User: A glutamate juts from a helix of the target, a TusA family sulfurtransferase from a Nitrospirota bacterium, toward an antibody Fv. How does the antibody meet it?

Target: MDDPNAHPPAATLDVLGRPCPYPIVLIKKEMEKLPAGATLKILCDSEITVEEVIPHYCEKKGYPFKAFRPKEEGQWEVYIEKK

Starting antibody: VH: QVQLVQSGAEVKKPGSSVKVSCKASGYTLTDHYIHWVRQAPGQGLEWIGYIDPLKGKTEYNQKFKDKATITADESTNTAYMELSSLRSEDTAVYYCARHQKGLSYWGQGTLVTVSS VL: DIQMTQSPSTLSASVGDRVTITCSASSSVFVLHWYQQKPGKAPKLLIYTTDFLASGVPARFSGSGSGTEFTLTISSLQPDDFATYYCHQRGDYTDTFGQGTKVEVK

Modelled complex:
């Protein structure tokens, strides 16, 4: 996914404040609901989830993903495209 | 090329302090966490802590919470670790490392020797 | 804090041997990495997140495991593989390294 604004997300999942492993559990549940081609946007403040756990899940599934962290007191915004 | 270059070796007396620098090049320091790891002579790796250079948030191994202070300077793209109240058992090589899918980039290490 | 215990602490092996190193955790681990270190050098990442090879790492290295038990395997040991190996767990607050496994010439 080179441009997350090319396809508006089909859903947004807020996992702010949730420790491992809860964010990935919720992400998997939301991804199961989505049709192929849809994008899930995730709001997350867990570095281990964003830098380790989400990449592992997405790479195993073959799902393109991208993470952004706005420079102001930003949290991660992660976009996962279901294939 | 991503590179972490650390300051040179230090010889210190007990009770003094030392500040080790870790200059990042090839990327913007605030994009990834920086970890610090030490290795005493003939010993294994020991995790000291990390910093989120964007927010200045740190976490420490409880063993080092009163020993180490980790900071970052965005304007010089450099992370630092200061060790206080040095003792002979603090003699070790100190590494900085960038986290992205593991500690994939390491500094060359800084030997800190504490002796009288 | 999660304690990581590697087994064995030292392993004598010959070129061509299949080498297995294990890492046991005191409680479930979310993220586990493996590093190789040679004398006088910084550690080098081998395997990230249990089973993904780091860039430039030969395919003879593999990782597996989950929960509290993790394994690094070298399918056919090469001369370049004599080194010390460390597992590394990441949690939300604390990282922990195993004590290391030295693989040396038989």

Expert: That is E52, which meets VH H99 and VL H33, T49 and R90. Numbering is sequential along each chain, and residues without a VH or VL label are the target's. All structures and binding changes here come from a prediction model, not from measurement.

User: Take K to G at position 55 in VH, with D to Y at position 92 in VL. The lysine hydrogen-bonds to G74's backbone, near like-charged R69, and the aspartate to C20's backbone. What happens to the strength of the complex?

Expert: It is predicted to weaken. The glycine only grazes E73, and the tyrosine rests against C20. Losing both hydrogen bonds probably outweighs any relief of charge repulsion.

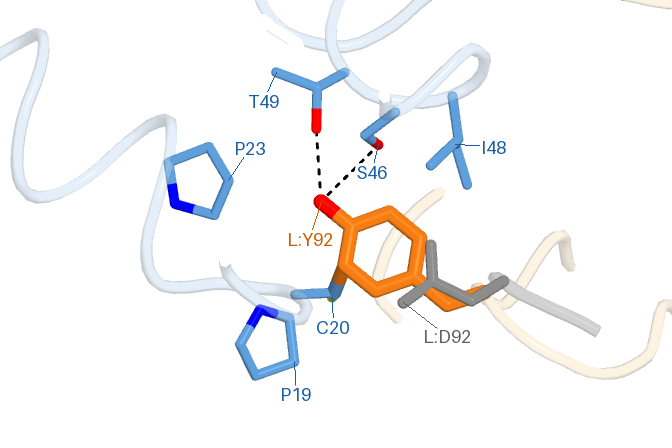
VL D to Y at position 92 near P19 and C20, with the old side chain gray, the new one orange and target residues blue. These views use one predicted model apiece and draw its polar contacts as dashes; the text goes by what most predictions agree on, which may be fewer bonds.

User: Consider K to Y at position 101 in VH, with T to H at position 94 in VL. The lysine salt-bridges E59; the threonine has no lasting contact. Affinity-enhancing or affinity-reducing?

Expert: Expected to be neither. The tyrosine lies against E51 and P55, perhaps offsetting the lost bridge, and the histidine finds no steady partner. The starting design remains the running best.

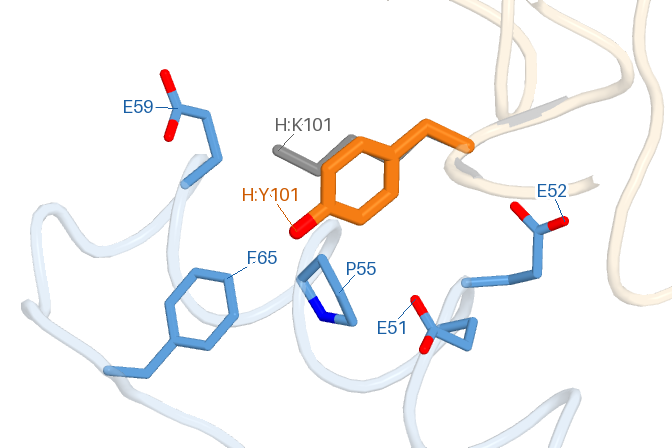
VH K to Y at position 101, with E51, P55 and E59.

User: Does L to P at position 54 in VH, with F to M at position 30 in VL, help or hurt? The CDR-H2 leucine leans on R69 and K71, the CDR-L1 phenylalanine on C20 and P21.

Expert: Predicted binding suffers. Methionine keeps the ring's partners, but proline loses the leucine's, and VH K55 no longer bonds to G74. Proline may distort the loop.

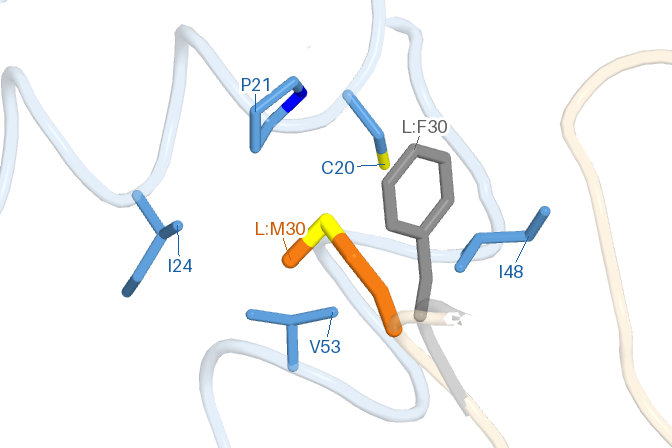
VL F to M at position 30, with C20 and P21.

User: What does H to Y at position 99 in VH, with F to N at position 52 in VL, do to the complex? The CDR-H3 histidine hydrogen-bonds to E47 and E52; the CDR-L2 phenylalanine covers H56, E59 and K60.

Expert: It weakens it greatly in the prediction. No reliable binding arrangement emerges, so contacts cannot explain why.

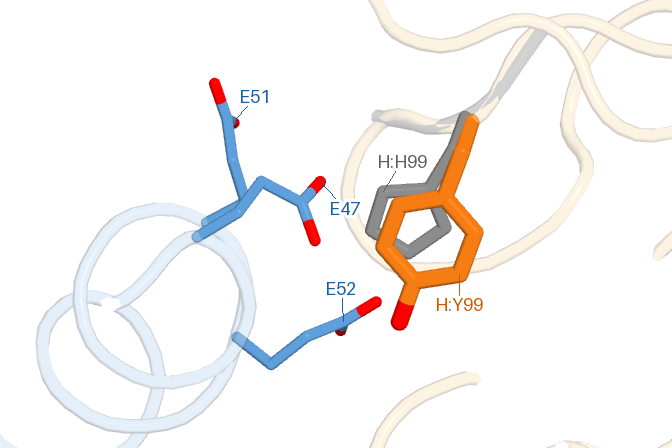
VH H to Y at position 99, overlaid on the earlier pose beside E47, E51 and E52.

User: Is K to R at position 101 in VH, with F to S at position 52 in VL, enhancing or reducing? Those are the lysine bridging E59 and the ring over H56, E59 and K60.

Expert: Expected to be enhancing, and this mutant becomes the running best. The arginine lies against P55, and its backbone hydrogen-bonds to E51's. The serine merely brushes H56 and E59. A closer CDR-H3 fit may explain the gain, though neither swap is isolated.

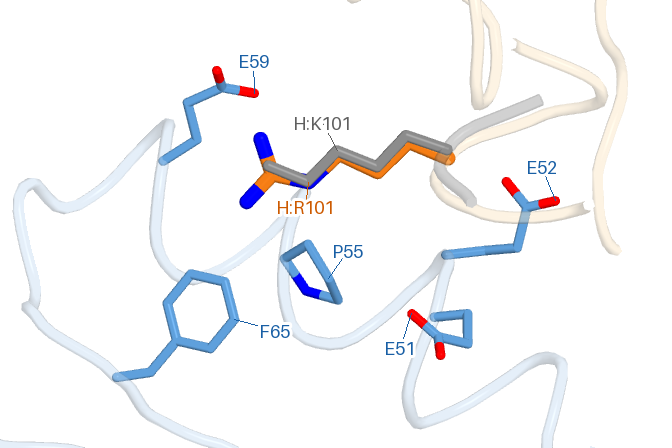
VH K to R at position 101, with E51, P55 and E59.

User: Before I order F to R at position 30 and G to A at position 91, both in VL, do they help or hurt? The ring touches C20 and P21; the glycine grazes I48.

Expert: Modelled binding suffers. Arginine keeps C20 but not P21, alanine still only grazes I48, and VL V31 loses I48. This largely nonpolar patch seems less well covered.

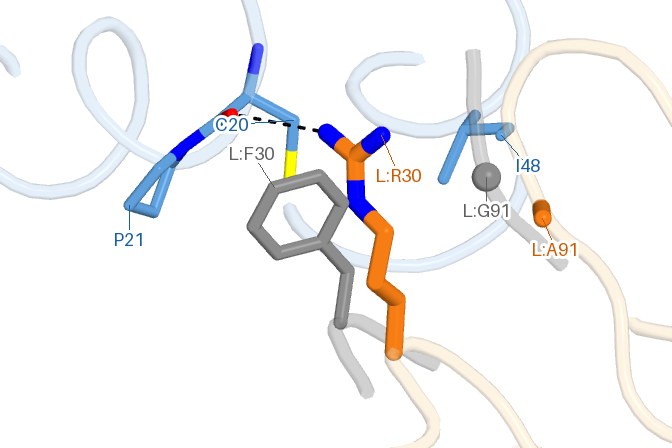
VL F to R at position 30 and G to A at position 91, with C20, P21 and I48.

User: How does the complex respond to D to P at position 52 in VH, with G to L at position 91 in VL? The aspartate salt-bridges R69; the glycine skims I48.

Expert: It is predicted to be far weaker, with no trustworthy pose. Proline cannot form that bridge, and leucine may crowd the glycine's space.

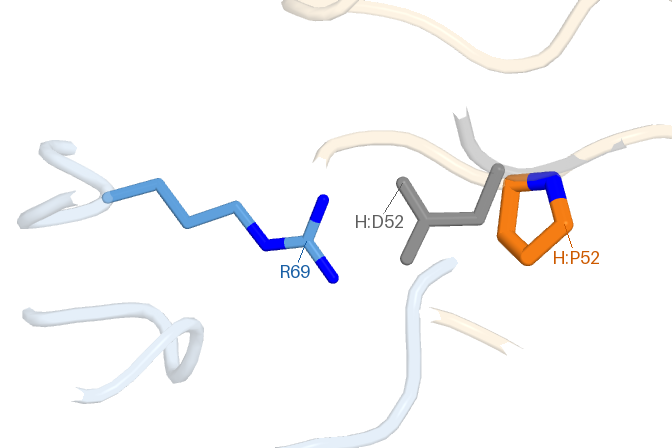
VH D to P at position 52, overlaid on the earlier pose beside R69.

User: Take H to Y at position 99 in VH, now with S to L at position 52 in VL. The histidine bonds to E47 and E52; the serine brushes H56 and E59. Enhancing or reducing?

Expert: Expected to be reducing. Leucine settles against H56 and E59. Tyrosine bonds to E52 but leaves E47, while VL H33 loses its E52 bond and VH R101 its E51 bond. The larger ring may unsettle its neighbors.

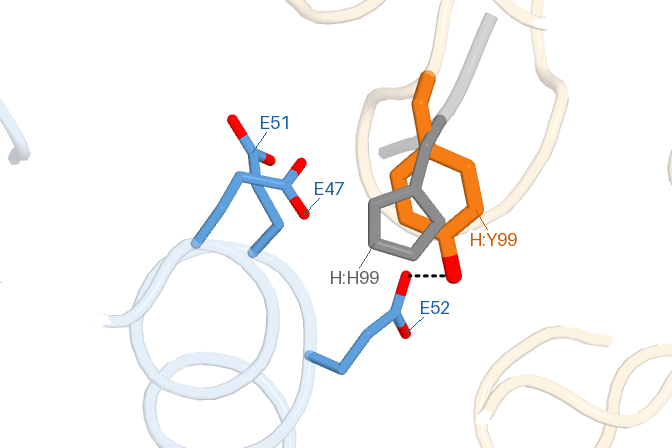
VH H to Y at position 99, with E47, E51 and E52.

User: Does Y to W at position 33 in VH, with D to Y at position 51 in VL, help or hurt? The tyrosine rests on E47 and W76; the aspartate hydrogen-bonds to H56 and salt-bridges K60.

Expert: Predicted binding suffers badly, and the model cannot place the antibody with confidence. Added bulk or the lost charge could be responsible.

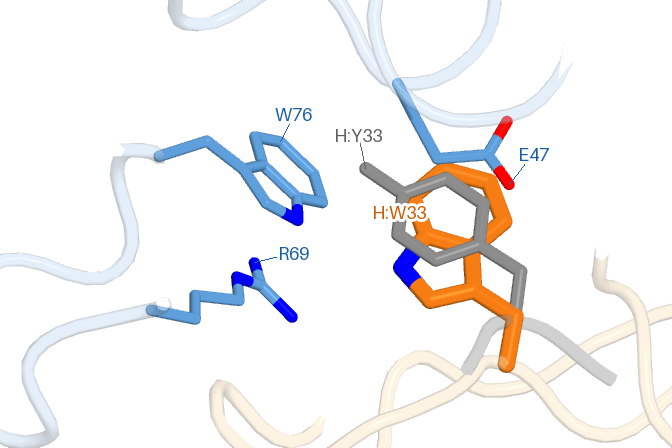
VH Y to W at position 33, with E47, R69 and W76.

User: What about D to T at position 52 in VH, with D to E at position 51 in VL? One aspartate pairs with R69, the other with H56 and K60. What happens to the strength?

Expert: It falls steeply in the prediction, without a dependable pose. Threonine lacks the charge, and glutamate keeps it but may reach too far; either could matter.

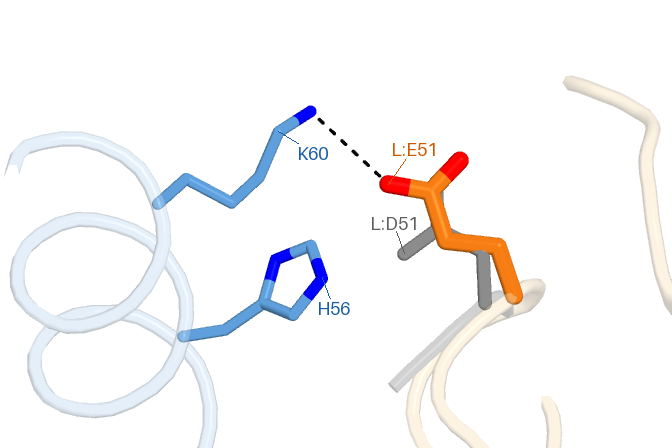
VL D to E at position 51, with H56 and K60.

User: Is H to L at position 99 in VH, with F to H at position 30 in VL, enhancing or reducing? The old histidine bonds to E47 and E52; the phenylalanine touches C20 and P21.

Expert: Expected to be enhancing, making this mutant the running best. Leucine nestles against E47, E51 and E52, and the new histidine keeps C20 and P21. VL T49 loses its E52 bond, but VL H33 and R90 gain packing there. Leucine plausibly suits the glutamates' carbon stems while neighbors satisfy the charges, though the swaps share the credit.

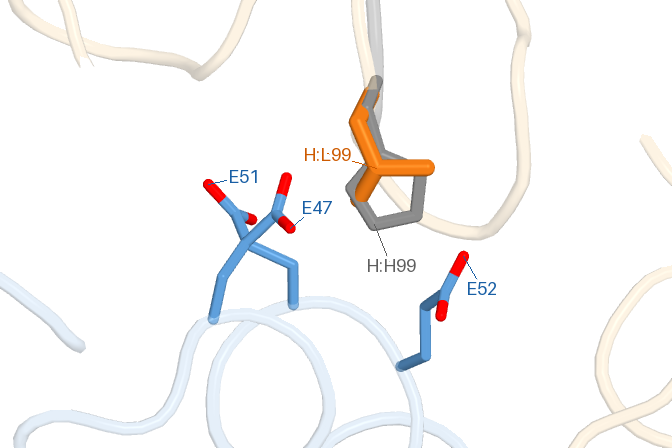
VH H to L at position 99, with E47, E51 and E52.

User: Would D to I at position 52 in VH, with H to M at position 30 in VL, help or hurt? The aspartate pairs with R69; the histidine lies on C20 and P21.

Expert: Computed binding suffers severely, leaving no credible pose. Methionine kept those contacts in an earlier mutant, so the lost salt bridge is the likelier cause.

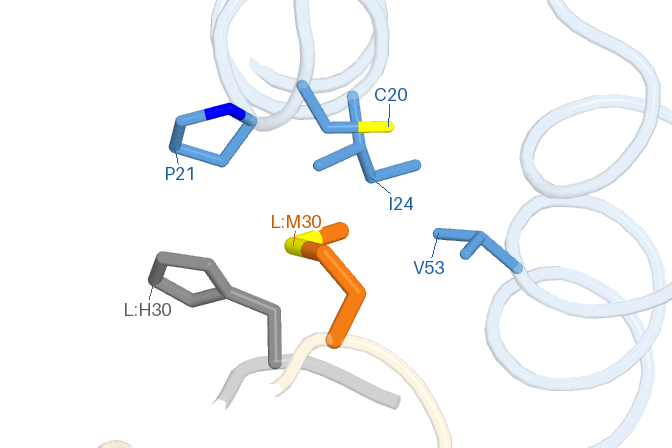
VL H to M at position 30, with C20 and P21.

User: What do T to A at position 30 and L to Y at position 99, both in VH, do to the complex? The threonine grazes R69; the leucine touches E47, E51 and E52.

Expert: They are predicted to weaken it sharply. Alanine has no steady contact, and tyrosine keeps only E52, with a hydrogen bond. VH H32 loses E51 and VH Y33 loses W76. Again, tyrosine looks too bulky here.

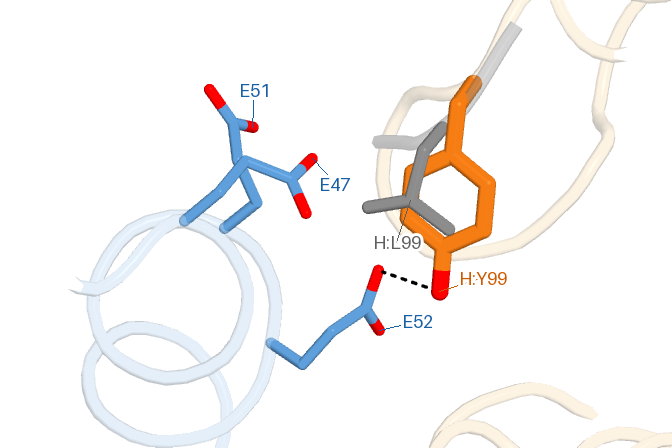
VH L to Y at position 99, with E47, E51 and E52.

User: Consider D to H at position 51 and S to D at position 52, both in VL. The aspartate holds H56 and K60; the serine brushes those and E59. Enhancing or reducing?

Expert: Expected to be strongly reducing. Histidine finds no stable partner. The new aspartate bonds to H56 but sits near like-charged E59, so shifting the acid apparently trades a salt bridge for repulsion.

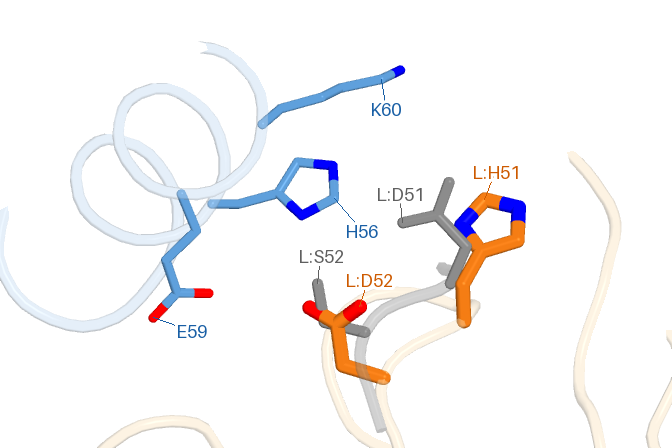
VL D to H at position 51 and S to D at position 52, with H56, E59 and K60.

User: Before I order H to Y at position 33 and Y to H at position 48, both in VL, do they help or hurt? The histidine hydrogen-bonds to E52, the framework tyrosine to E59.

Expert: Predicted binding suffers greatly. The new tyrosine keeps E52, but the shorter histidine misses E59, and VH contacts with E47, E51 and W76 are lost. Extra bulk beside E52 may displace VH.

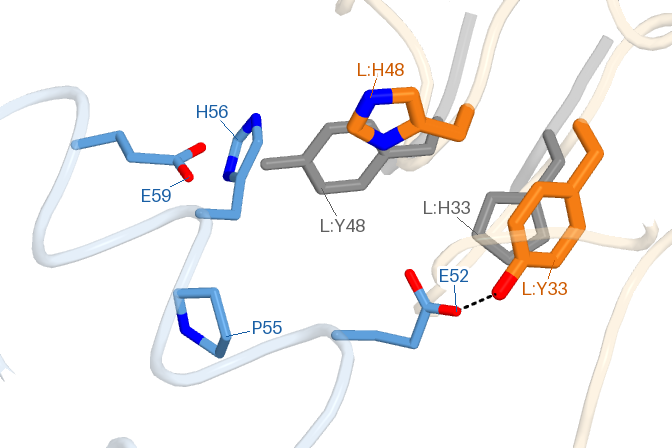
VL H to Y at position 33 and Y to H at position 48, with E52 and E59.

User: What does Y to V at position 33 in VH, with D to H at position 51 in VL, do to the strength? The tyrosine spans E47 and W76; the aspartate holds H56 and K60.

Expert: It weakens it markedly in the model. Valine reaches only E47, histidine just skims H56, and VH L99 loses E47 and E51. Shorter reach and the missing K60 bridge probably both contribute.

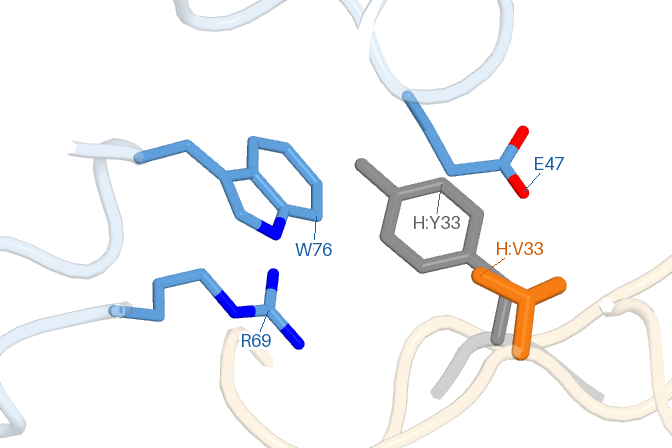
VH Y to V at position 33, with E47 and W76.

User: Which design comes out ahead, and what does this target want?

Expert: The one carrying VH L99 and R101 with VL H30 and S52. Its modelled interface is confident, and it is predicted to bind far better than the start.

Final antibody: VH: QVQLVQSGAEVKKPGSSVKVSCKASGYTLTDHYIHWVRQAPGQGLEWIGYIDPLKGKTEYNQKFKDKATITADESTNTAYMELSSLRSEDTAVYYCARLQRGLSYWGQGTLVTVSS VL: DIQMTQSPSTLSASVGDRVTITCSASSSVHVLHWYQQKPGKAPKLLIYTTDSLASGVPARFSGSGSGTEFTLTISSLQPDDFATYYCHQRGDYTDTFGQGTKVEVK

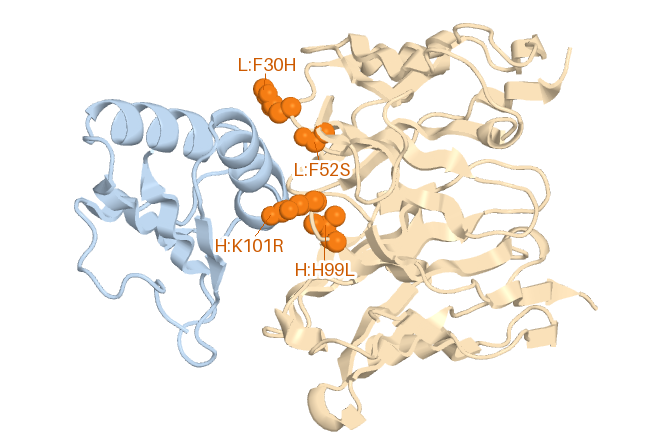
The final complex, with the target pale blue, the antibody pale orange and changed side chains as orange spheres.

The predictions favor leucine at VH 99 against the acidic helix, with VL H33 bonding to E52 and VL R90 bridging E47 and E52. They favor aspartates at VH 52 and VL 51, facing R69 and K60, and arginine at VH 101, which in this design lies on P55 and bridges E59. Tyrosines suit VH 33, against W76, and VL 48, reaching E59. A ring suits VL 30 over C20 and P21, while VL 52 can stay small.

They disfavor tyrosine at VH 99, proline in CDR-H2, an acid beside E59 and replacing either of those aspartates. Since every mutant pairs its swaps, these single-position preferences remain inferences.